How does a protein grip a helical surface where greasy side chains lie among charged and polar ones? It has to cover leucine and isoleucine without stranding a nearby aspartate or lysine. That is the problem posed by large ribosomal subunit protein uL29, from a Candidatus Gottesmanbacteria bacterium, and our binder is a nanobody. Every structure and outcome here comes from computation, with no assay behind it.

The target: MKRKDFQNLRQKEEGELNTLLSSLDKEVVKLNLNIKMRKEKNTSAIESKKKDIARILTILKERQLKNGKIS

The starting nanobody: DVQLVESGGGLVQPGGSLRLSCAYSGSISRLRLADWYRQAPGKERELVAGIMSVNYGSADSTNYADSVKGRFTISRDSAKNTVYLQMNSLKPEDTAVYYCNALLSASGVNRFYWGQGTQVTVSS

Folding the sequences together gives this model.
Amino acid sequence: MKRKDFQNLRQKEEGELNTLLSSLDKEVVKLNLNIKMRKEKNTSAIESKKKDIARILTILKERQLKNGKIS
Amino acid sequence: DVQLVESGGGLVQPGGSLRLSCAYSGSISRLRLADWYRQAPGKERELVAGIMSVNYGSADSTNYADSVKGRFTISRDSAKNTVYLQMNSLKPEDTAVYYCNALLSASGVNRFYWGQGTQVTVSS
């Protein structure tokens, strides 16, 4: 994910964030398979995708709390 | 239909231990994250501990409020569809209703769910 796209994550709607999560999940699975089959040697791409997943999950958590729908 | 059910609360003496459980049910394919919150009478709800599942097969990421670090441990058992909060060295200030909050994935859709809460009372 490019730096500009990462800074824009907090502006994306929840549906967009969930779509991006699904896409990142698929990319991580694909990269893991390619590394296991020695078609991809660069593990930093997987770690970058994992960080993106963690960032999106954090944003979703923060939004749930800010919306106050739990209190 | 999805439900979160907390259990394991009760009355315990200072220094004692309790383990809270948060069981989720329904057609759930994945737990994405779970948090334990607590709310004491007259106080705002506060985050106690969180666990995040970034991908399949990786170790979970955990975080804790400063007031519980070293005393509380969050964990999960995916085979039992349950998140745990192990609470050791309990203090009177830990008295609160404890709530489980989870982001669960079902059929590719992620949604947040809350449990009903379980009372923890630390008193001599």
């Amino acid at each position: 994910m490019k730096r500009k796209d990462f800074q824009n994550l907090r502006q994306k709607e929840e549906g967009e964030l969930n779509t991006l999560l699904s896409s990142l999940d698929k990319e991580v699975v694909k990269l893991n398979l390619n590394i296991k089959m020695r078609k991809e040697k660069n593990t930093s791409a997987i770690e970058s995708k994992k960080k993106d997943i963690a960032r999106i999950l954090t944003i979703l958590k923060e939004r749930q709390l800010k919306n106050g729908k739990i209190s | 239909d999805v439900q979160l059910v907390e259990s394991g609360g009760g009355l315990v003496q200072p220094g004692g231990s309790l383990r809270l459980s948060c069981a989720y049910s329904g057609s759930i394919s994945r737990l994405r994250l779970a948090d334990w919150y607590r709310q004491a009478p007259g106080k705002e709800r506060e985050l106690v501990a969180g666990i995040m599942s970034v991908n399949y097969g990786s170790a979970d990421s955990t975080n804790y409020a400063d007031s519980v670090k070293g005393r509380f441990t969050i964990s999960r058992d995916s085979a039992k569809n349950t998140v745990y909060l192990q609470m050791n060295s309990l203090k009177p200030e830990d008295t609160a209703v404890y709530y489980c909050n989870a982001l669960l994935s079902a059929s590719g859709v992620n949604r947040f769910y809350w449990g009903q809460g379980t009372q923890v009372t630390v008193s001599s």

Numbering runs sequentially along each chain, not by an antibody scheme. Each step makes swaps in the incumbent, the best design so far, and is compared with it.

## Step 1: Positions 33 and 103

What does Leu33Ile/Leu103Ser do? In CDR1, Leu33 rests against the target's Leu57 and Lys61, while Leu103 in CDR3 only grazes its Leu57 and Leu60.

The pair comes out far behind in the prediction, with no reliable placement on the target. Altered branching or lost hydrophobic bulk could each be responsible.

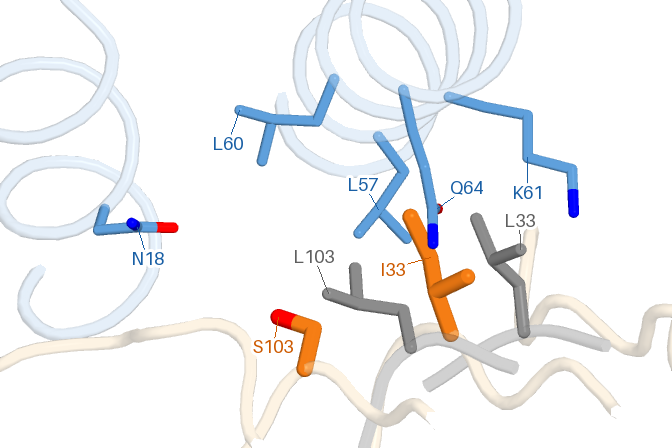
Leu33Ile/Leu103Ser near the target's Leu57, Leu60 and Lys61, with old side chains gray, new ones orange and target residues blue. Dashes in these pictures mark polar contacts in a single prediction; the discussion ignores those that don't recur across predictions.

## Step 2: Positions 54 and 110

How about Val54Gln/Asn110Asp? Val54 in CDR2 nestles against the target's Lys50, Ile53 and Ala54, and Asn110 in CDR3 hydrogen-bonds to its Asn18.

This variant falls far behind and finds no convincing pose. Glutamine may be too polar for that patch, or aspartate's charge may be unwelcome.

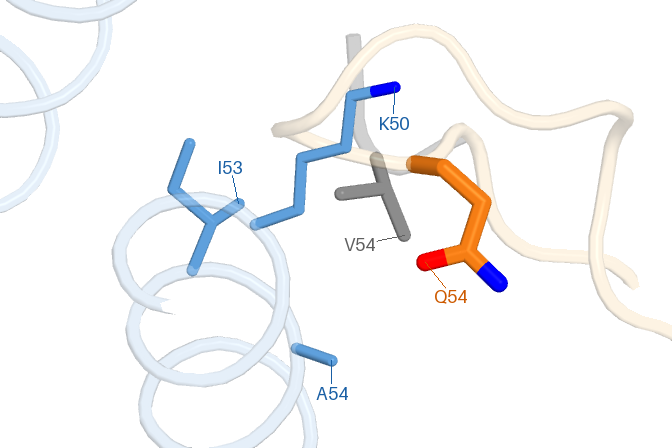
Val54Gln, laid onto the earlier pose, by the target's Lys50, Ile53 and Ala54.

## Step 3: Back to 33 and 103

Where does Leu33Pro/Leu103Asn land? The first leucine meets the target's Leu57 and Lys61, and the second skims its Leu57 and Leu60.

It lands behind in the prediction, its binding mode uncertain. Proline constrains the backbone and asparagine adds polarity, and we cannot separate the two effects.

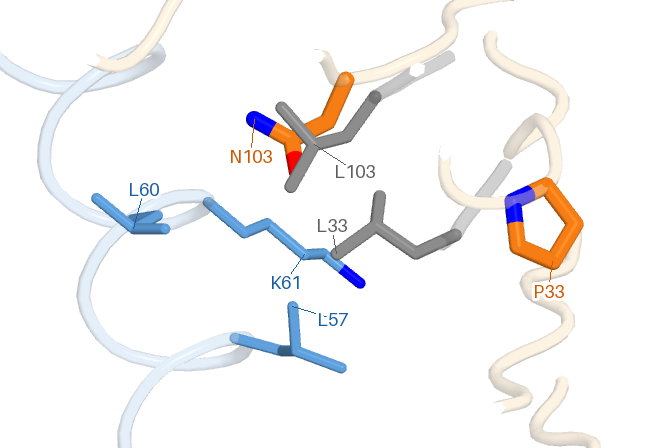
Leu33Pro/Leu103Asn, laid onto the earlier pose, by the target's Leu57, Leu60 and Lys61.

## Step 4: Positions 52 and 110

What follows from Met52Arg/Asn110Ser? Met52 in CDR2 covers the target's Ala54 and Leu57, and Asn110 bonds to its Asn18.

The pair comes out ahead in the prediction and becomes the incumbent. Arg52 only brushes the target's Lys61, but Ser110 holds its Asn18 through both backbone and side chain. The binder's Tyr37 and Asn101 gain hydrogen bonds to that lysine, and its Arg32 replaces Leu33 against the target's Leu57. The richer polar network may explain the gain, though neither swap can claim it alone.

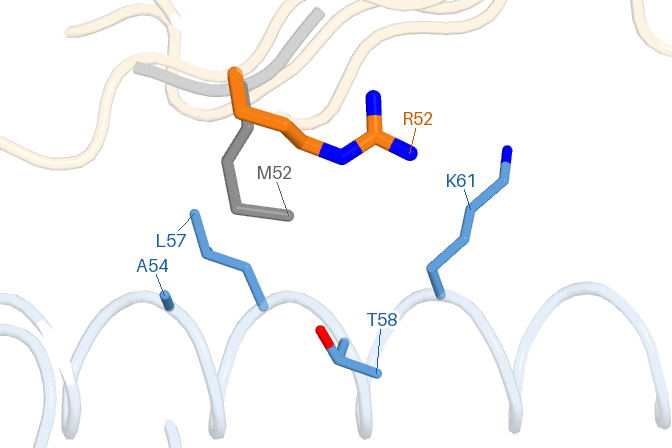
Met52Arg by the target's Ala54, Leu57, Thr58 and Lys61.

## Step 5: Position 103 alone

What happens with Leu103Val, at a residue in only slight contact with the target's Leu57 and Leu60?

The prediction puts it far behind, with no dependable pose. So faint a contact hardly explains this. Perhaps leucine supports the shape of CDR3, which a shorter, β-branched side chain disturbs.

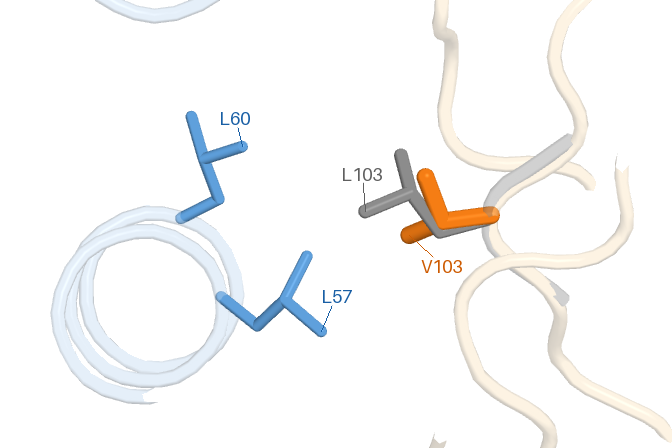
Leu103Val, laid onto the earlier pose, by the target's Leu57 and Leu60.

## Step 6: Positions 33 and 112

How does Leu33Phe/Phe112Tyr fare? Leu33 now leans on the target's Lys61, and Phe112 in CDR3 lies across its Leu60, Lys61 and Gln64.

It finishes far behind, and the model cannot place it with confidence. Both swaps add bulk near the same lysine, so crowding is plausible.

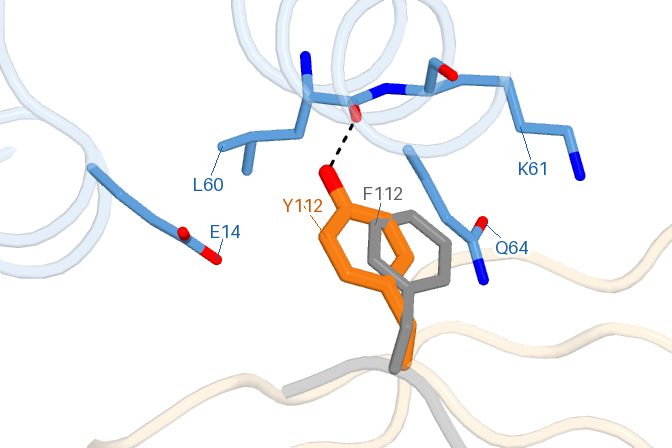
Phe112Tyr by the target's Glu14, Leu60, Lys61 and Gln64.

## Step 7: Positions 58 and 103

And Ser58Ala/Leu103Ile? Ser58 in CDR2 hydrogen-bonds to the target's Lys50, while Leu103 sits at the edge of its Leu57 and Leu60.

Far behind is where this pair comes out, lacking a trustworthy pose. Alanine has no hydroxyl to offer, and isoleucine is β-branched like valine, so either could matter.

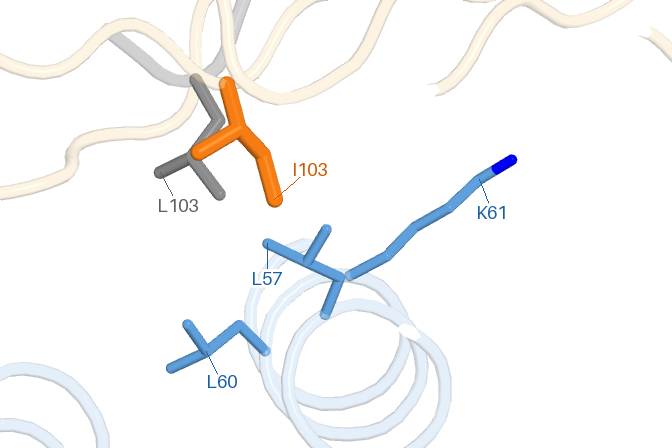
Leu103Ile by the target's Leu57, Leu60 and Lys61.

## Step 8: Positions 33 and 110

What would you expect of Leu33Gly/Ser110Arg? Leu33 touches the target's Lys61, and Ser110 bonds to its Asn18.

The design drops far behind in the prediction, with no clear docking arrangement. Glycine may loosen CDR1, or arginine may not fit where serine does.

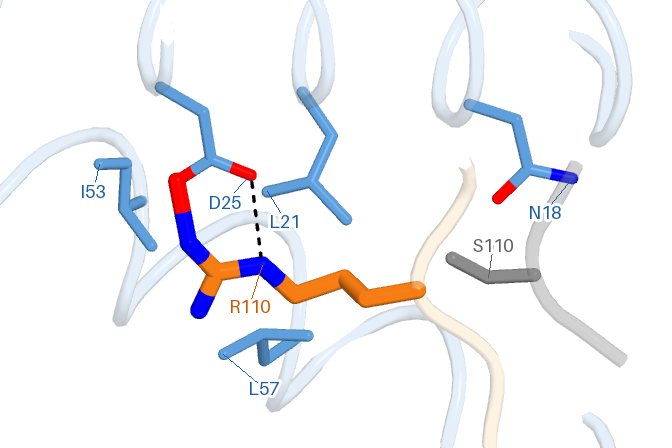
Ser110Arg by the target's Asn18, Leu21, Asp25 and Leu57.

## Step 9: Position 105

What does Ser105Arg bring to a CDR3 position with no steady hold on the target?

It comes out ahead in the prediction and takes over as incumbent. Arg105 forms a salt bridge with the target's Asp25, joining the binder's Arg30 and Arg32. The binder's Tyr56 also bonds to that aspartate, while its Ser110 keeps only a backbone hydrogen bond. The likely benefit is a positive side chain long enough to reach the acid.

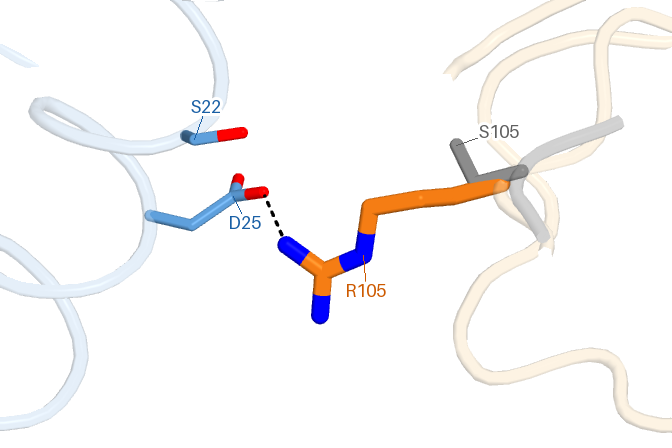
Ser105Arg by the target's Ser22 and Asp25.

## Step 10: Position 30

What of Arg30Pro, at a CDR1 residue that makes a salt bridge with the target's Asp25?

This swap comes out far behind, and its pose is unreliable. Proline removes the charge and restricts the loop, and both probably hurt.

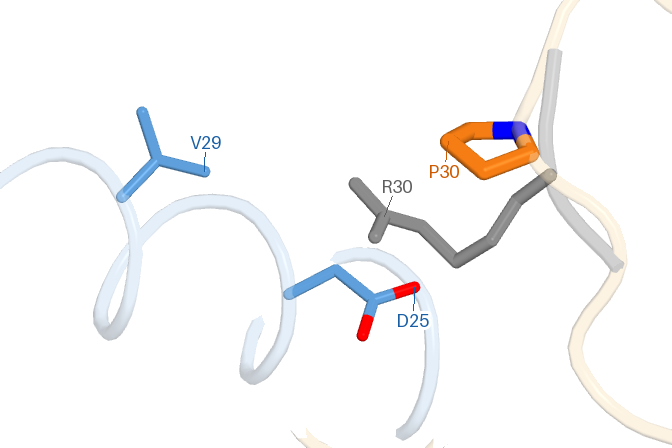
Arg30Pro by the target's Asp25 and Val29.

## Step 11: Positions 30 and 52

Where does Arg30Glu/Arg52Asn stand? Arg30 pairs with the target's Asp25, and Arg52 scarcely reaches its Lys61.

It trails far behind in the prediction, without a credible placement. Repulsion between glutamate and aspartate is a natural suspect, although the second swap may contribute.

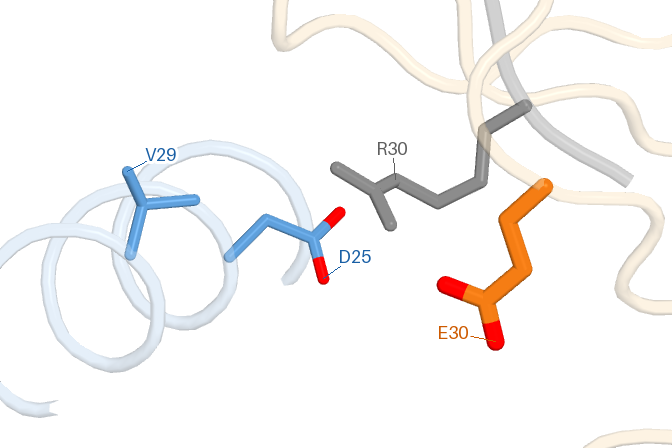
Arg30Glu by the target's Asp25 and Val29.

## Step 12: Position 30 again

How does Arg30Tyr compare with the arginine that bridges to the target's Asp25?

Tyrosine comes out behind. It hydrogen-bonds to the aspartate, while the binder's Val54 loses touch with the target's Leu57. A neutral donor seems an incomplete substitute for a positive charge.

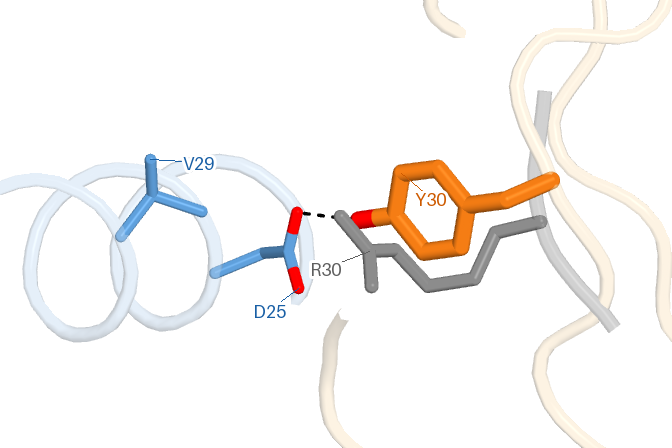
Arg30Tyr by the target's Asp25 and Val29.

## Step 13: Positions 55 and 56

What comes of Asn55Gly/Tyr56Pro in CDR2? Asn55 grazes the target's Lys50, and Tyr56 bonds to its Asp25 while resting on its Val28 and Ile53.

The prediction places this pair ahead, making it the incumbent. Gly55 has no steady contact, but the backbone of Pro56 hydrogen-bonds to the target's Lys50. The binder's Val54 packs against that lysine too, and its Tyr37 reaches the target's Ile70. Flexible glycine beside rigid proline may shape a turn that fits better.

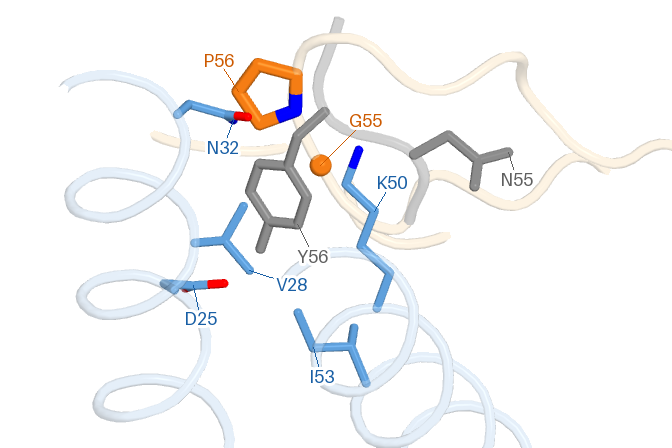
Asn55Gly/Tyr56Pro by the target's Asp25, Val28, Lys50 and Ile53.

## Step 14: Positions 30 and 32

What is the effect of Arg30Ile/Arg32Asn? Both arginines form salt bridges with the target's Asp25, and Arg32 also lies along its Leu21 and Leu57.

The variant ends up behind in the prediction. Ile30 merely rests against the aspartate, while the binder's new Asn32 hydrogen-bonds to it and still touches the target's Leu57. Extra packing by the binder's Pro56 and Arg105 apparently cannot repay the lost charge pairing.

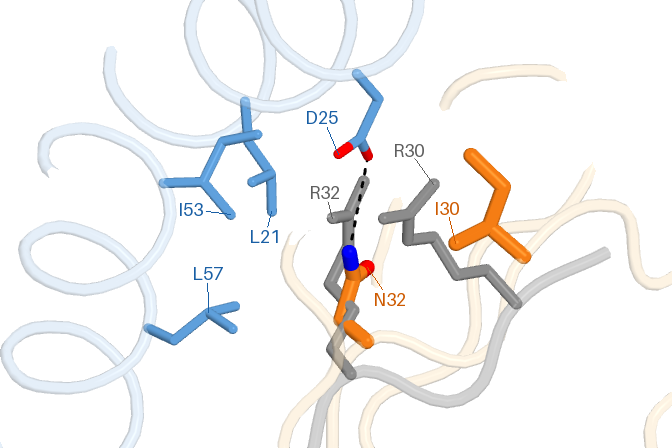
Arg30Ile/Arg32Asn by the target's Leu21, Asp25, Ile53 and Leu57.

## Step 15: Position 57

What about Gly57Asn, at a CDR2 residue that just skims the target's Lys50?

It comes out about level, so the incumbent stays. Asn57 only brushes the target's Asn32 and Lys50. The binder's Pro56 loses its backbone bond and its Tyr37 leaves the target's Ile70, which suggests that neither contact is decisive.

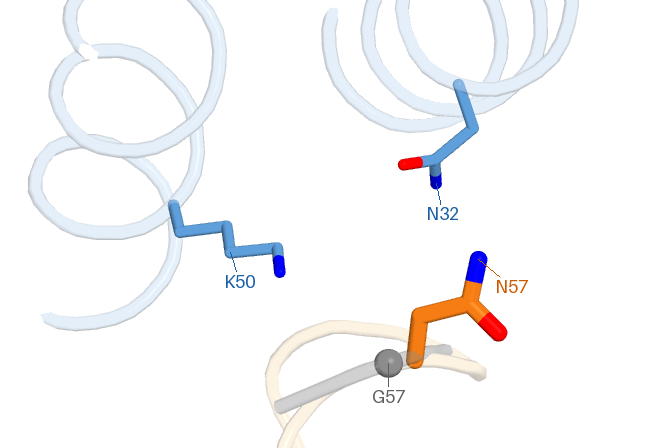
Gly57Asn by the target's Asn32 and Lys50.

## Step 16: Positions 105 and 110

How does Arg105Ala/Ser110Asn turn out? Arg105 pairs with the target's Asp25, and the backbone of Ser110 bonds to its Asn18.

This one comes out behind. Asn110 keeps the backbone bond and adds side-chain bonding and packing there, but Ala105 has no lasting contact. Given step 9, the missing salt bridge is the likelier cause.

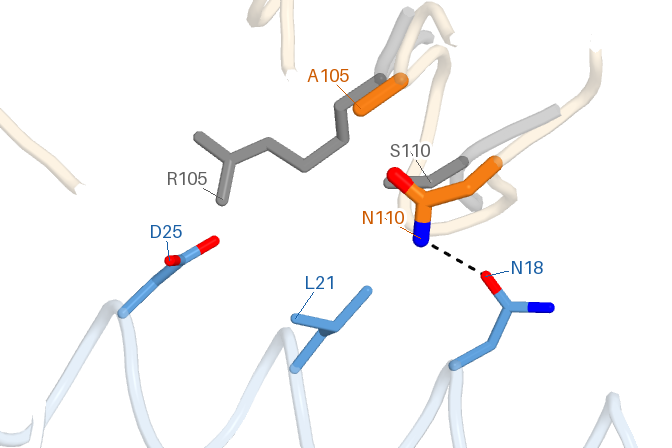
Arg105Ala/Ser110Asn by the target's Asn18, Leu21 and Asp25.

## Step 17: Histidine at both

What does Arg105His/Ser110His do, replacing the same partners of the target's Asp25 and Asn18?

It falls far behind in the prediction. His110 bonds to the target's Asn18 and packs against its Leu21, but His105 only grazes its Ser22. The binder's Tyr37 and Trp114 also leave the target's Ile70. Histidine, shorter and mostly neutral, probably cannot stand in for arginine.

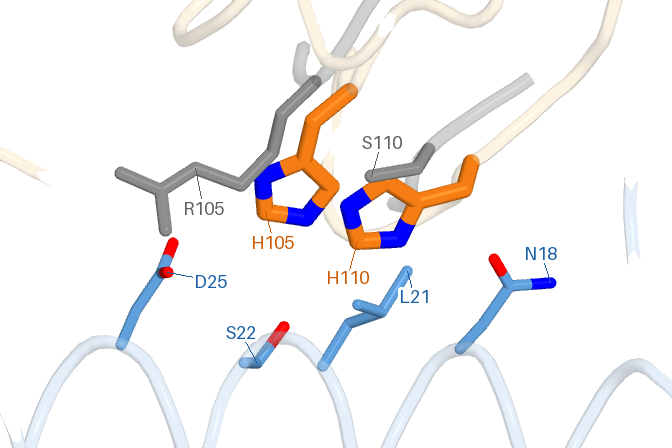
Arg105His/Ser110His by the target's Asn18, Leu21, Ser22 and Asp25.

## Step 18: Positions 110 and 112

And what of Ser110Asn/Phe112Leu? Ser110 holds the target's Asn18 through its backbone, and Phe112 spans its Leu60, Lys61 and Gln64.

The pair comes out far behind, and the pose shifts. Both new residues make backbone bonds to the target's Gln64, and Leu112 trades the target's Leu60 for its Leu65. Since Asn110 stays by the target's Asn18 in step 16, losing the aromatic ring is the likelier trigger.

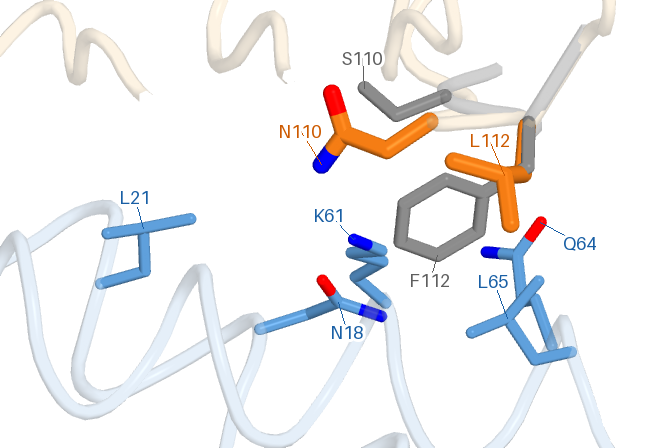
Ser110Asn/Phe112Leu, with the old binder laid onto the new pose, by the target's Asn18, Lys61, Gln64 and Leu65.

## What this target asks for

The best design is the incumbent from step 13, carrying Met52Arg/Asn55Gly/Tyr56Pro/Ser105Arg/Asn110Ser. It comes out far ahead of the start in the prediction, with a moderately confident interface.

Its sequence: DVQLVESGGGLVQPGGSLRLSCAYSGSISRLRLADWYRQAPGKERELVAGIRSVGPGSADSTNYADSVKGRFTISRDSAKNTVYLQMNSLKPEDTAVYYCNALLRASGVSRFYWGQGTQVTVSS

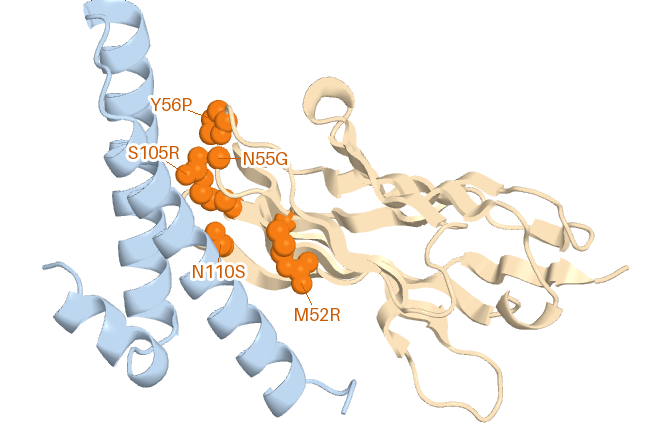
The final complex, target pale blue and binder pale orange, with side chains that differ from the start as orange spheres.

Above all, the predictions favor positive charge around the target's Asp25, supplied by binder arginines 30, 32 and 105. The target's Lys61 is met by the binder's Asp35, Tyr37 and Asn101, and its Lys50 by Ser58 and the neighboring CDR2 backbone. A small polar residue at binder position 110 suits the target's Asn18.

For packing, they favor keeping the binder's Leu33, Val54 and aromatic Phe112, though these are only ever changed alongside another swap. Framework residues Tyr37, Arg45 and Trp114 cover the target's Ile70.

They disfavor neutral or acidic replacements for the arginines at Asp25, and every tested replacement of the binder's Leu103. That leucine hardly meets the target, yet even a swap to valine is costly in the prediction.